Mutating a nanobody against a DUF6869 domain-containing protein

The target was a DUF6869 domain-containing protein from Pseudomonadota: MDSYDRWKQLGRPVGYLMECWLAAQSPDPQVKEEYGWAFMEPVDDARDNPERAWEYILFAANDPRFSGHHMGVMAAGALEDLLSHHGPAFIDLVEKEAQTNPRFAWMLGGVWKFQMSDEIWNRVQAVWNRRGWDGTPAEVL

The starting nanobody, numbered sequentially along its chain, was: QVQLVESGGGLVQAGGSLRLSCAASGFTDPIIAMAWYRQAPGKEREWVAAIIVSLDLTKYADSVKGRFTISRDNAKNTVYLQMNSLKPEDTAVYYCYVDSLGRYWGQGTQVTVSA

Predicted starting complex, target first:
Amino acid sequence: MDSYDRWKQLGRPVGYLMECWLAAQSPDPQVKEEYGWAFMEPVDDARDNPERAWEYILFAANDPRFSGHHMGVMAAGALEDLLSHHGPAFIDLVEKEAQTNPRFAWMLGGVWKFQMSDEIWNRVQAVWNRRGWDGTPAEVL
Amino acid sequence: QVQLVESGGGLVQAGGSLRLSCAASGFTDPIIAMAWYRQAPGKEREWVAAIIVSLDLTKYADSVKGRFTISRDNAKNTVYLQMNSLKPEDTAVYYCYVDSLGRYWGQGTQVTVSA
């Protein structure tokens, strides 16, 4: 039984997916083959199941095994897509989390505007931490 | 150290095409994303297109979707912007952008689209 089938058998736990997502960042082709299915799950959910995508994003923000690189991938992928597709529904949660979670505020600094409305984009920029994304050393990594 | 070298800009008539290139070198941290921004005279710099490297995911601003294509050559750390069906509104300095654990900008290449 591969990791994808086991994940489904367990009821699609957030933690299991995020473990697989982290493992899939390995350059080893055999590891990528086993866990590569997890790459797109947070991005697809940011469009189709945004509450799930929010859980994946928070998991990455709160688990110290996720490096600045991993958080950058989550920011440019799932977090940005969440805000582009579902900005009005999530911007209050994003602001609250950024005000109370330094790692999340830093991850938020890695998003781009893309398809966000001007209102959502302005609110994102008001609460993010750009240190490390602006050429200065990151403090919370 | 880190270098971003843009090329491919120039003058083209409306409806024409250009291909921009940006060769990236000297990075010690993994590249997270590569992108193109543009700045028209008297305007703020705006995002155009990006590729998130580990996800192999491309994204486009609405104003260029369907006309521009971002791609990259993994072996060369080079990102491209294929610009088709160019409009006078696309006239700008186009900047290569690389996101690693720092943010790096190229010097820009001028694209001018005449009516």

All structures and binding effects described here were predicted by computation rather than measured.

The first candidate carried S54P+L55F+L101I+R103G. In the binder's CDR2, S54 had grazed target Q25, F39 and V73, while L55 had rested on the latter two. In CDR3, L101 had lain against target W106, and R103 had hydrogen-bonded to the backbone of target G109 while pressing against target R130. The variant showed far better predicted binding and became the parent sequence.

P54 met target V73 and made a backbone hydrogen bond to target K32, and F55 spread across target A24, K32, G36 and F39. I101 contacted target G68, and G103 skimmed target G132. In the framework, D62 gained a hydrogen bond to target Q115, while Y37 lost one to target W112. The aromatic ring probably covered the helical surface more fully, and removing R103 may have relieved repulsion from target R130, but no mutation could be credited alone.

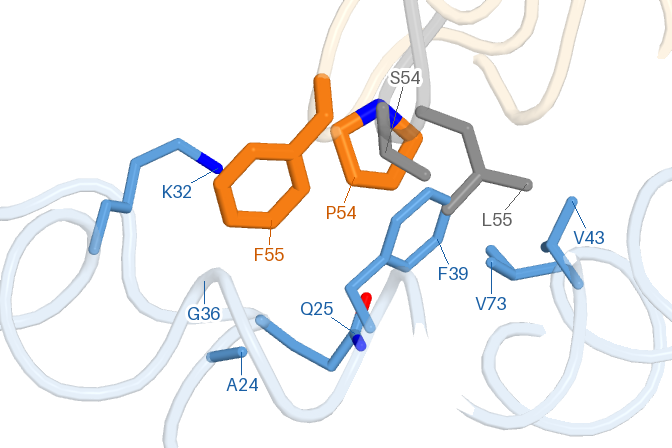
L55F and S54P are shown with old side chains in gray, new ones in orange, and target residues including K32, F39 and V73 in blue. These views use one predicted model apiece and draw its polar contacts as dashes; a bond that most other predictions lack is treated as absent in the text.

The next candidate combined A33N+D99N+I101L+G103S. A33 had rested on target W112 and I101 on target G68, while D99 had brushed target G110 and W112, and G103 target G132. The prediction classified this mutant as affinity-reducing, and it was dropped. L101 reached target W106 and W133, and S103 formed a backbone hydrogen bond with the latter, but the asparagines made only faint contacts. Binder positions 33 and 35 both lost their packing against target W112, which may have outweighed the gains.

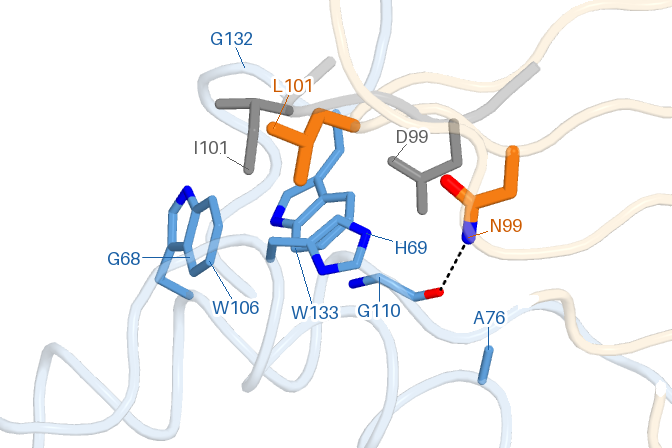
I101L and D99N are shown with target G68, W106, G110 and W133.

In A50T+I52P+L57I+Y97I, the replaced A50 and Y97 had both contacted target W112, I52 had sat on target A76, and L57 had covered target F39, M40 and V43. According to the model, the combination likely diminished binding greatly, so the parent sequence stayed. The variant could not be placed reliably on the target, leaving no contacts to interpret. Proline may have distorted the start of CDR2, although any of the mutations could have contributed.

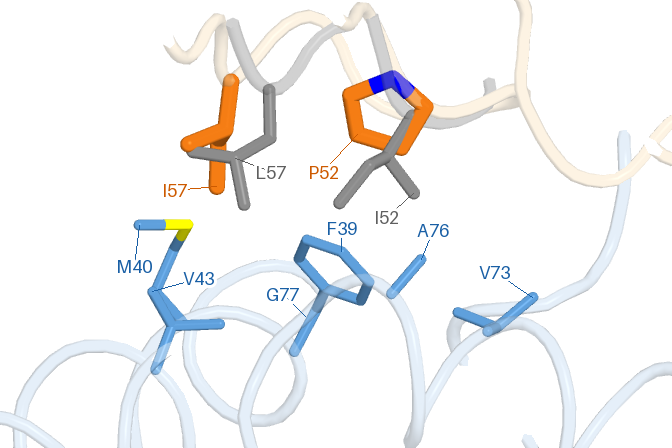
L57I and I52P are laid onto the parent's pose beside target F39, M40, V43 and A76.

G102Y+G103N added side chains to neighboring CDR3 glycines that had lightly touched target R131 and G132, respectively. Against the target, this candidate was predicted to perform worse than the parent sequence and was set aside. Y102 leaned on target P137, while N103 met target W133 and hydrogen-bonded to the backbones of target R131 and G132. These added contacts did not explain the decline. The larger residues perhaps strained a loop shape that glycine adopted easily.

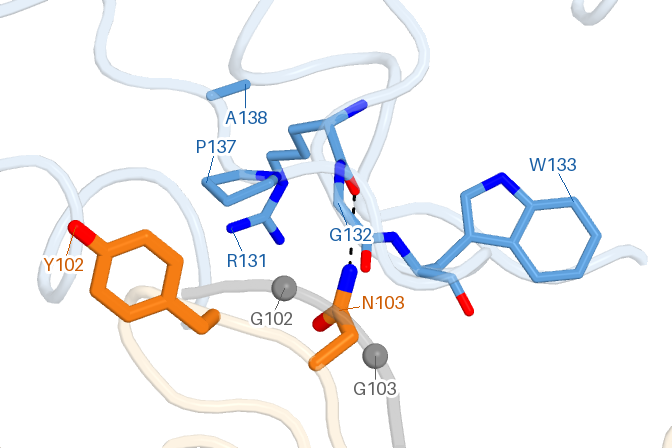
G103N and G102Y are shown with target R131, G132, W133 and P137.

A33N+I101L revisited part of an earlier combination, changing the alanine against target W112 and the isoleucine against target G68. With the parent sequence as the baseline, the pair lowered predicted affinity and was not kept. N33 only grazed target A76, L101 contacted target G68 and W106, and binder G103 gained a backbone hydrogen bond with target W133. Either the lost alanine contact or the altered branching at position 101 could have been responsible.

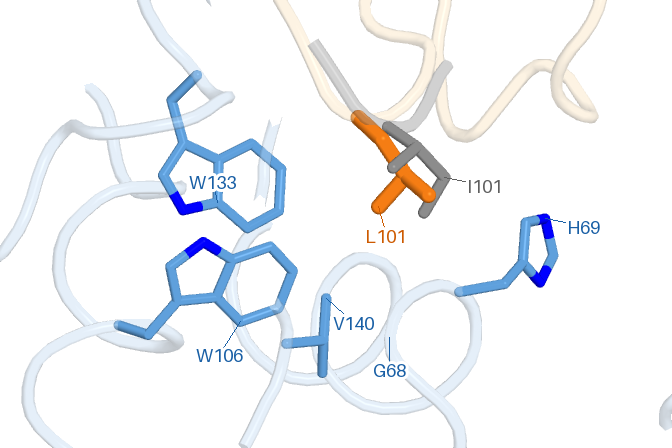
I101L is shown among target G68, H69, W106 and W133.

D29S+G102P changed a CDR1 aspartate with no lasting target contact and the glycine that had brushed target R131. This variant was predicted to be a stronger binder than the parent sequence and replaced it. S29 still made no stable contact, but P102 settled against target G135, and binder I101 gained packing against target G132. Proline restricts the backbone and may have held CDR3 in a shape suited to this target loop, though its effect was not separated from that of D29S.

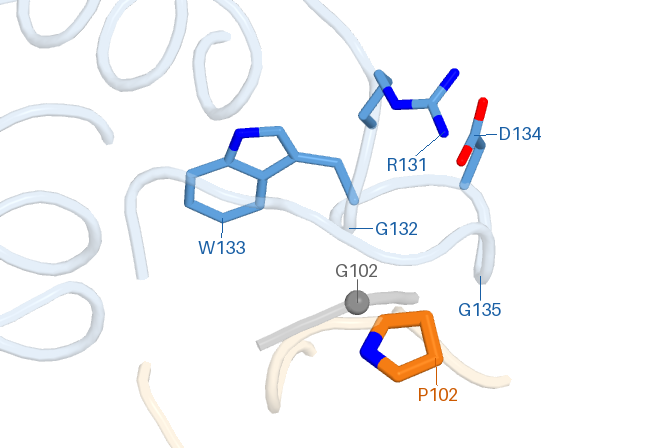
G102P is shown beside target R131 through G135.

The following candidate was P54D+K59F. P54 had lain against target F39 and V73. K59 had formed salt bridges with target E80 and D81, hydrogen-bonded to the backbone of target A76, and rested on target F114. The variant showed far poorer predicted binding and was discarded. No dependable bound arrangement emerged. Phenylalanine could not replace lysine's charge or hydrogen bond, and aspartate brought a charge to a position facing nonpolar side chains, so both mutations were plausible causes.

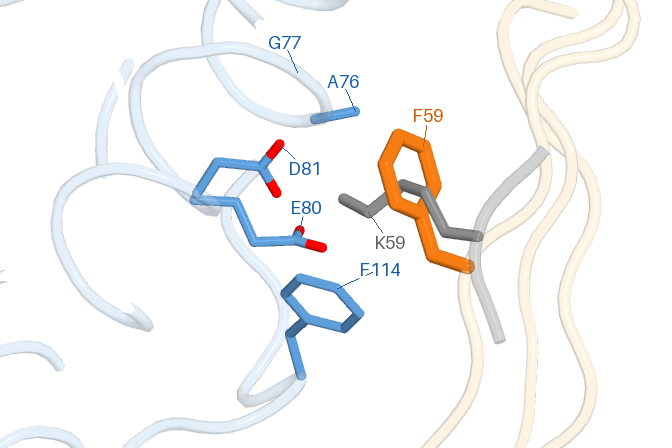
K59F is shown with target A76, E80, D81 and F114.

I32Q+I101Y replaced I32, which had contacted target G72, V73 and W133, and I101, which had nestled among target W106, G132 and W133. The computed classification was strongly affinity-reducing, and the parent sequence was retained. The model could not settle on a complex. Glutamine may have been too polar for its surroundings, or tyrosine too large for the space between the target's tryptophans.

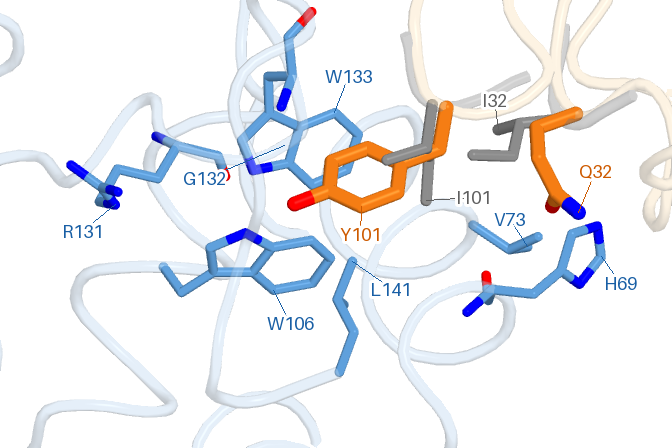
I101Y and I32Q are laid onto the parent's pose near target V73, W106 and W133.

I32L+I52Y altered the same CDR1 contact with target G72, V73 and W133, along with the CDR2 contact with target A76. From what the model indicated, the pair likely diminished binding by a wide margin, and it was not carried forward. Its position on the target was uncertain. Leucine preserved hydrophobicity but changed shape, while tyrosine added bulk next to a helix, so a close steric fit probably mattered at one or both sites.

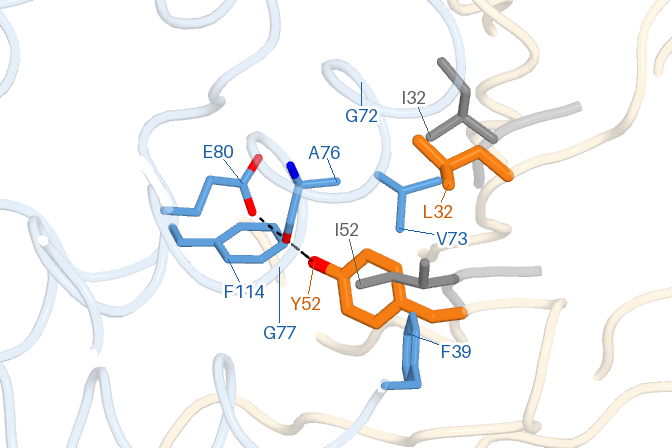
I32L and I52Y are shown with target G72, V73 and A76.

In Y97F+I101T, the original tyrosine had just reached target W112, and the isoleucine had contacted target W106, G132 and W133. This candidate performed worse than the parent sequence in the prediction and was dropped. F97 had no persistent contact, and T101 kept both tryptophans but lost target G132. Threonine's smaller, more polar side chain may have filled the site less well, although the missing hydroxyl at position 97 could also have mattered.

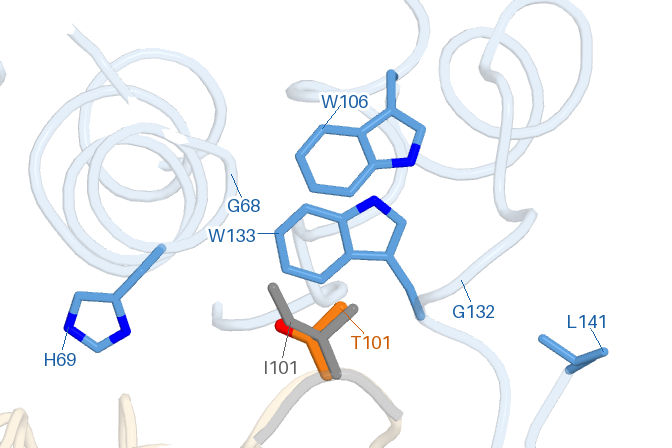
I101T is shown with target W106, G132 and W133.

I31V+Y97W changed residues with only glancing contacts, I31 to target H69 and Y97 to target W112. Relative to the parent sequence, the pair sharply lowered predicted affinity and was set aside. No trustworthy complex was available to explain this. Valine was a small trim, so crowding by tryptophan seemed the likelier cause, since a light contact need not mean spare room.

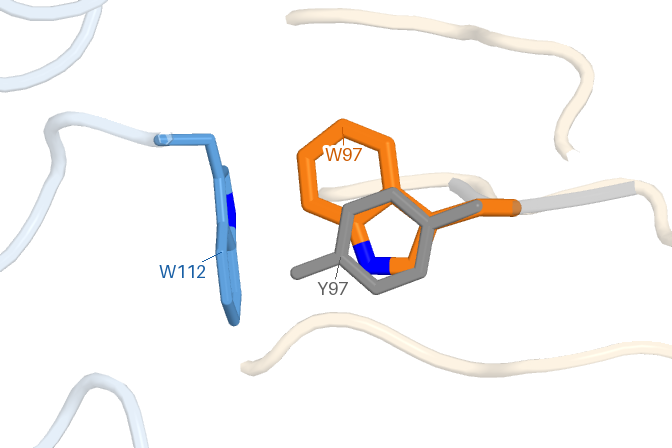
Y97W is laid onto the parent's pose next to target W112.

Y97F+D99L replaced the tyrosine that had skimmed target W112 and the aspartate that had skimmed target W133. The variant was modelled as a weaker binder than the parent sequence, which stayed in place. L99 lay against both tryptophans, and F97 touched them lightly. Binder Y37 and K59 gained hydrogen bonds to target W112 and G77, respectively, but binder L57 lost target M40 and binder I101 lost target G132. The local gains may have come at the cost of fit elsewhere. Y97F was shared with an earlier decline but was never tested alone.

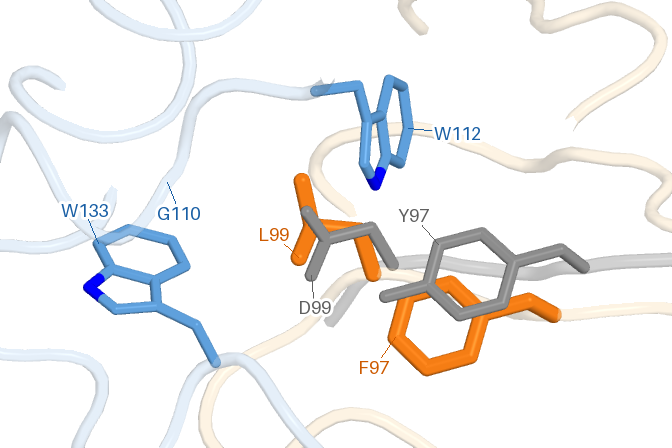
D99L and Y97F are shown with target G110, W112 and W133.

A33N+D99N was then tried on a parent sequence in which A33 had no regular target contact and D99 only brushed target W133. The variant showed better predicted binding and became the new parent sequence. N33 grazed target A76, N99 rested on target W133, and binder G103 formed a backbone hydrogen bond with that tryptophan. Binder I32 exchanged target W133 for H69.

A neutral amide may have suited the aromatic surface better than a carboxylate. Both mutations had appeared earlier in a candidate that fared worse, but that one also carried I101L+G103S and lacked D29S+G102P. Their value therefore either depended on context or had been masked by their companions.

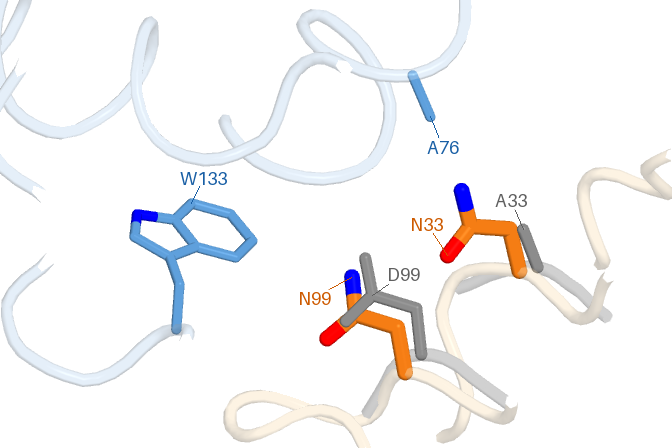
D99N and A33N are shown with target A76 and W133.

P30R+I101Y replaced the proline against target H69 and the isoleucine among target W106, G132 and W133. The prediction classed this mutant as strongly affinity-reducing, and it was not adopted. R30 kept target H69 and hydrogen-bonded to the backbone of target Q25. Y101 retained the old contacts, extended to target A138 and E139, and added hydrogen bonds. However, binder P102 left target G135, and the backbone bond from binder G103 shifted from target W133 to G132. Tyrosine may have pushed the loops out of register, though the contacts did not clearly account for so large a loss.

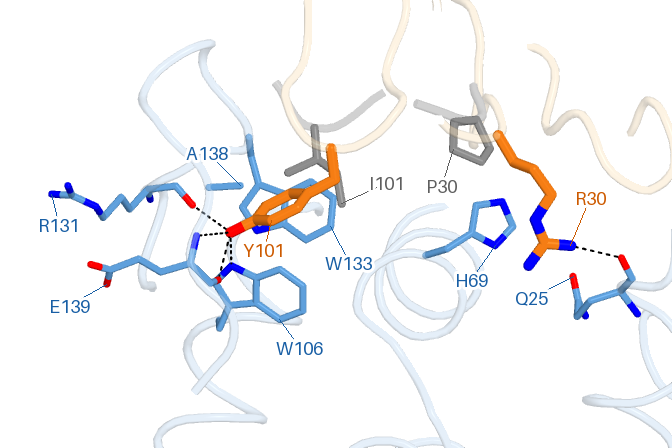
I101Y and P30R are shown with target Q25, H69, W106, W133 and E139.

L57F+P102G changed the leucine on target F39 and V43 and the proline on target G135. Against the target, this candidate was predicted to perform far worse than the parent sequence and was discarded. F57 added target M40, G102 made a backbone hydrogen bond with target G132, and binder I101 reached target G68. These gains left the result unexplained. Losing proline's rigidity and packing was consistent with the earlier benefit of D29S+G102P, but the bulkier F57 may have contributed.

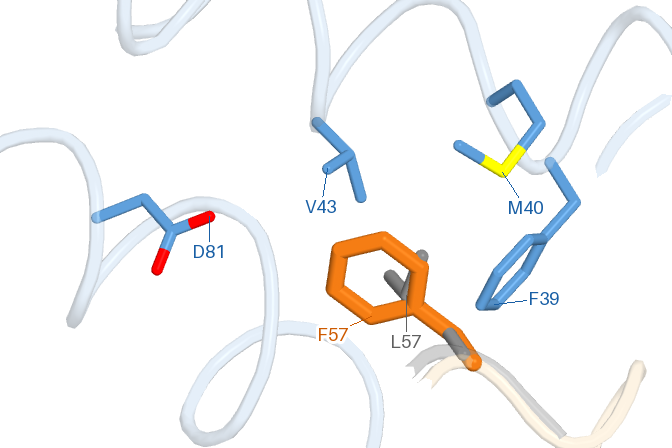
L57F is shown with target F39, M40, V43 and D81.

The best design overall carried D29S+A33N+S54P+L55F+D99N+L101I+G102P+R103G. It had a confidently modelled interface and was predicted to bind far better than the starting nanobody: QVQLVESGGGLVQAGGSLRLSCAASGFTSPIINMAWYRQAPGKEREWVAAIIVPFDLTKYADSVKGRFTISRDNAKNTVYLQMNSLKPEDTAVYYCYVNSIPGYWGQGTQVTVSA

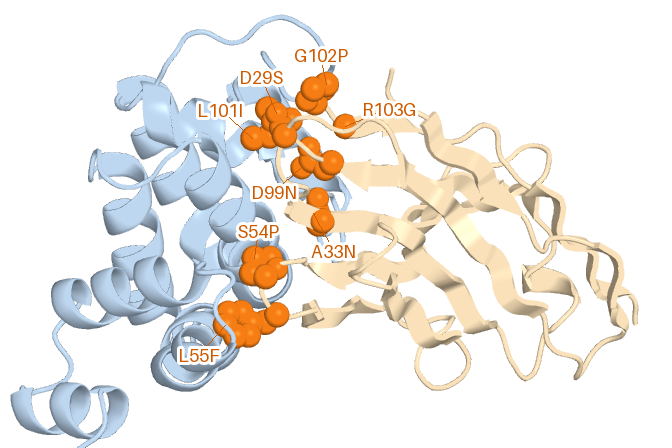
The final complex is shown with the target in pale blue, the binder in pale orange, and side chains that differ from the start as orange spheres.

Taken together, the predictions favored closely fitting nonpolar side chains against the target's helices. Binder P30 and I32 covered the patch formed by target H69, G72 and V73, and binder I52 sat on target A76. Binder P54, the aromatic F55 and L57 surrounded target F39. The positive charge of binder K59 complemented target E80 and D81, supported by framework W47 on target F114 and framework D62 bonded to target Q115.

Around the target's tryptophans, the predictions favored a CDR3 with tyrosine at 97, neutral asparagine at 99, isoleucine at 101, and a proline-glycine pair at 102 and 103 that lay against target G135 and bonded to the backbone of target W133. They disfavored candidates that introduced bulkier aromatics at binder positions 52, 57, 97, 101 or 102, replaced I32 or K59, or kept an arginine beside target R130. Because mutations always came in groups, these preferences remained inferences, but preserving the fit of the loops appeared to matter more than adding contacts.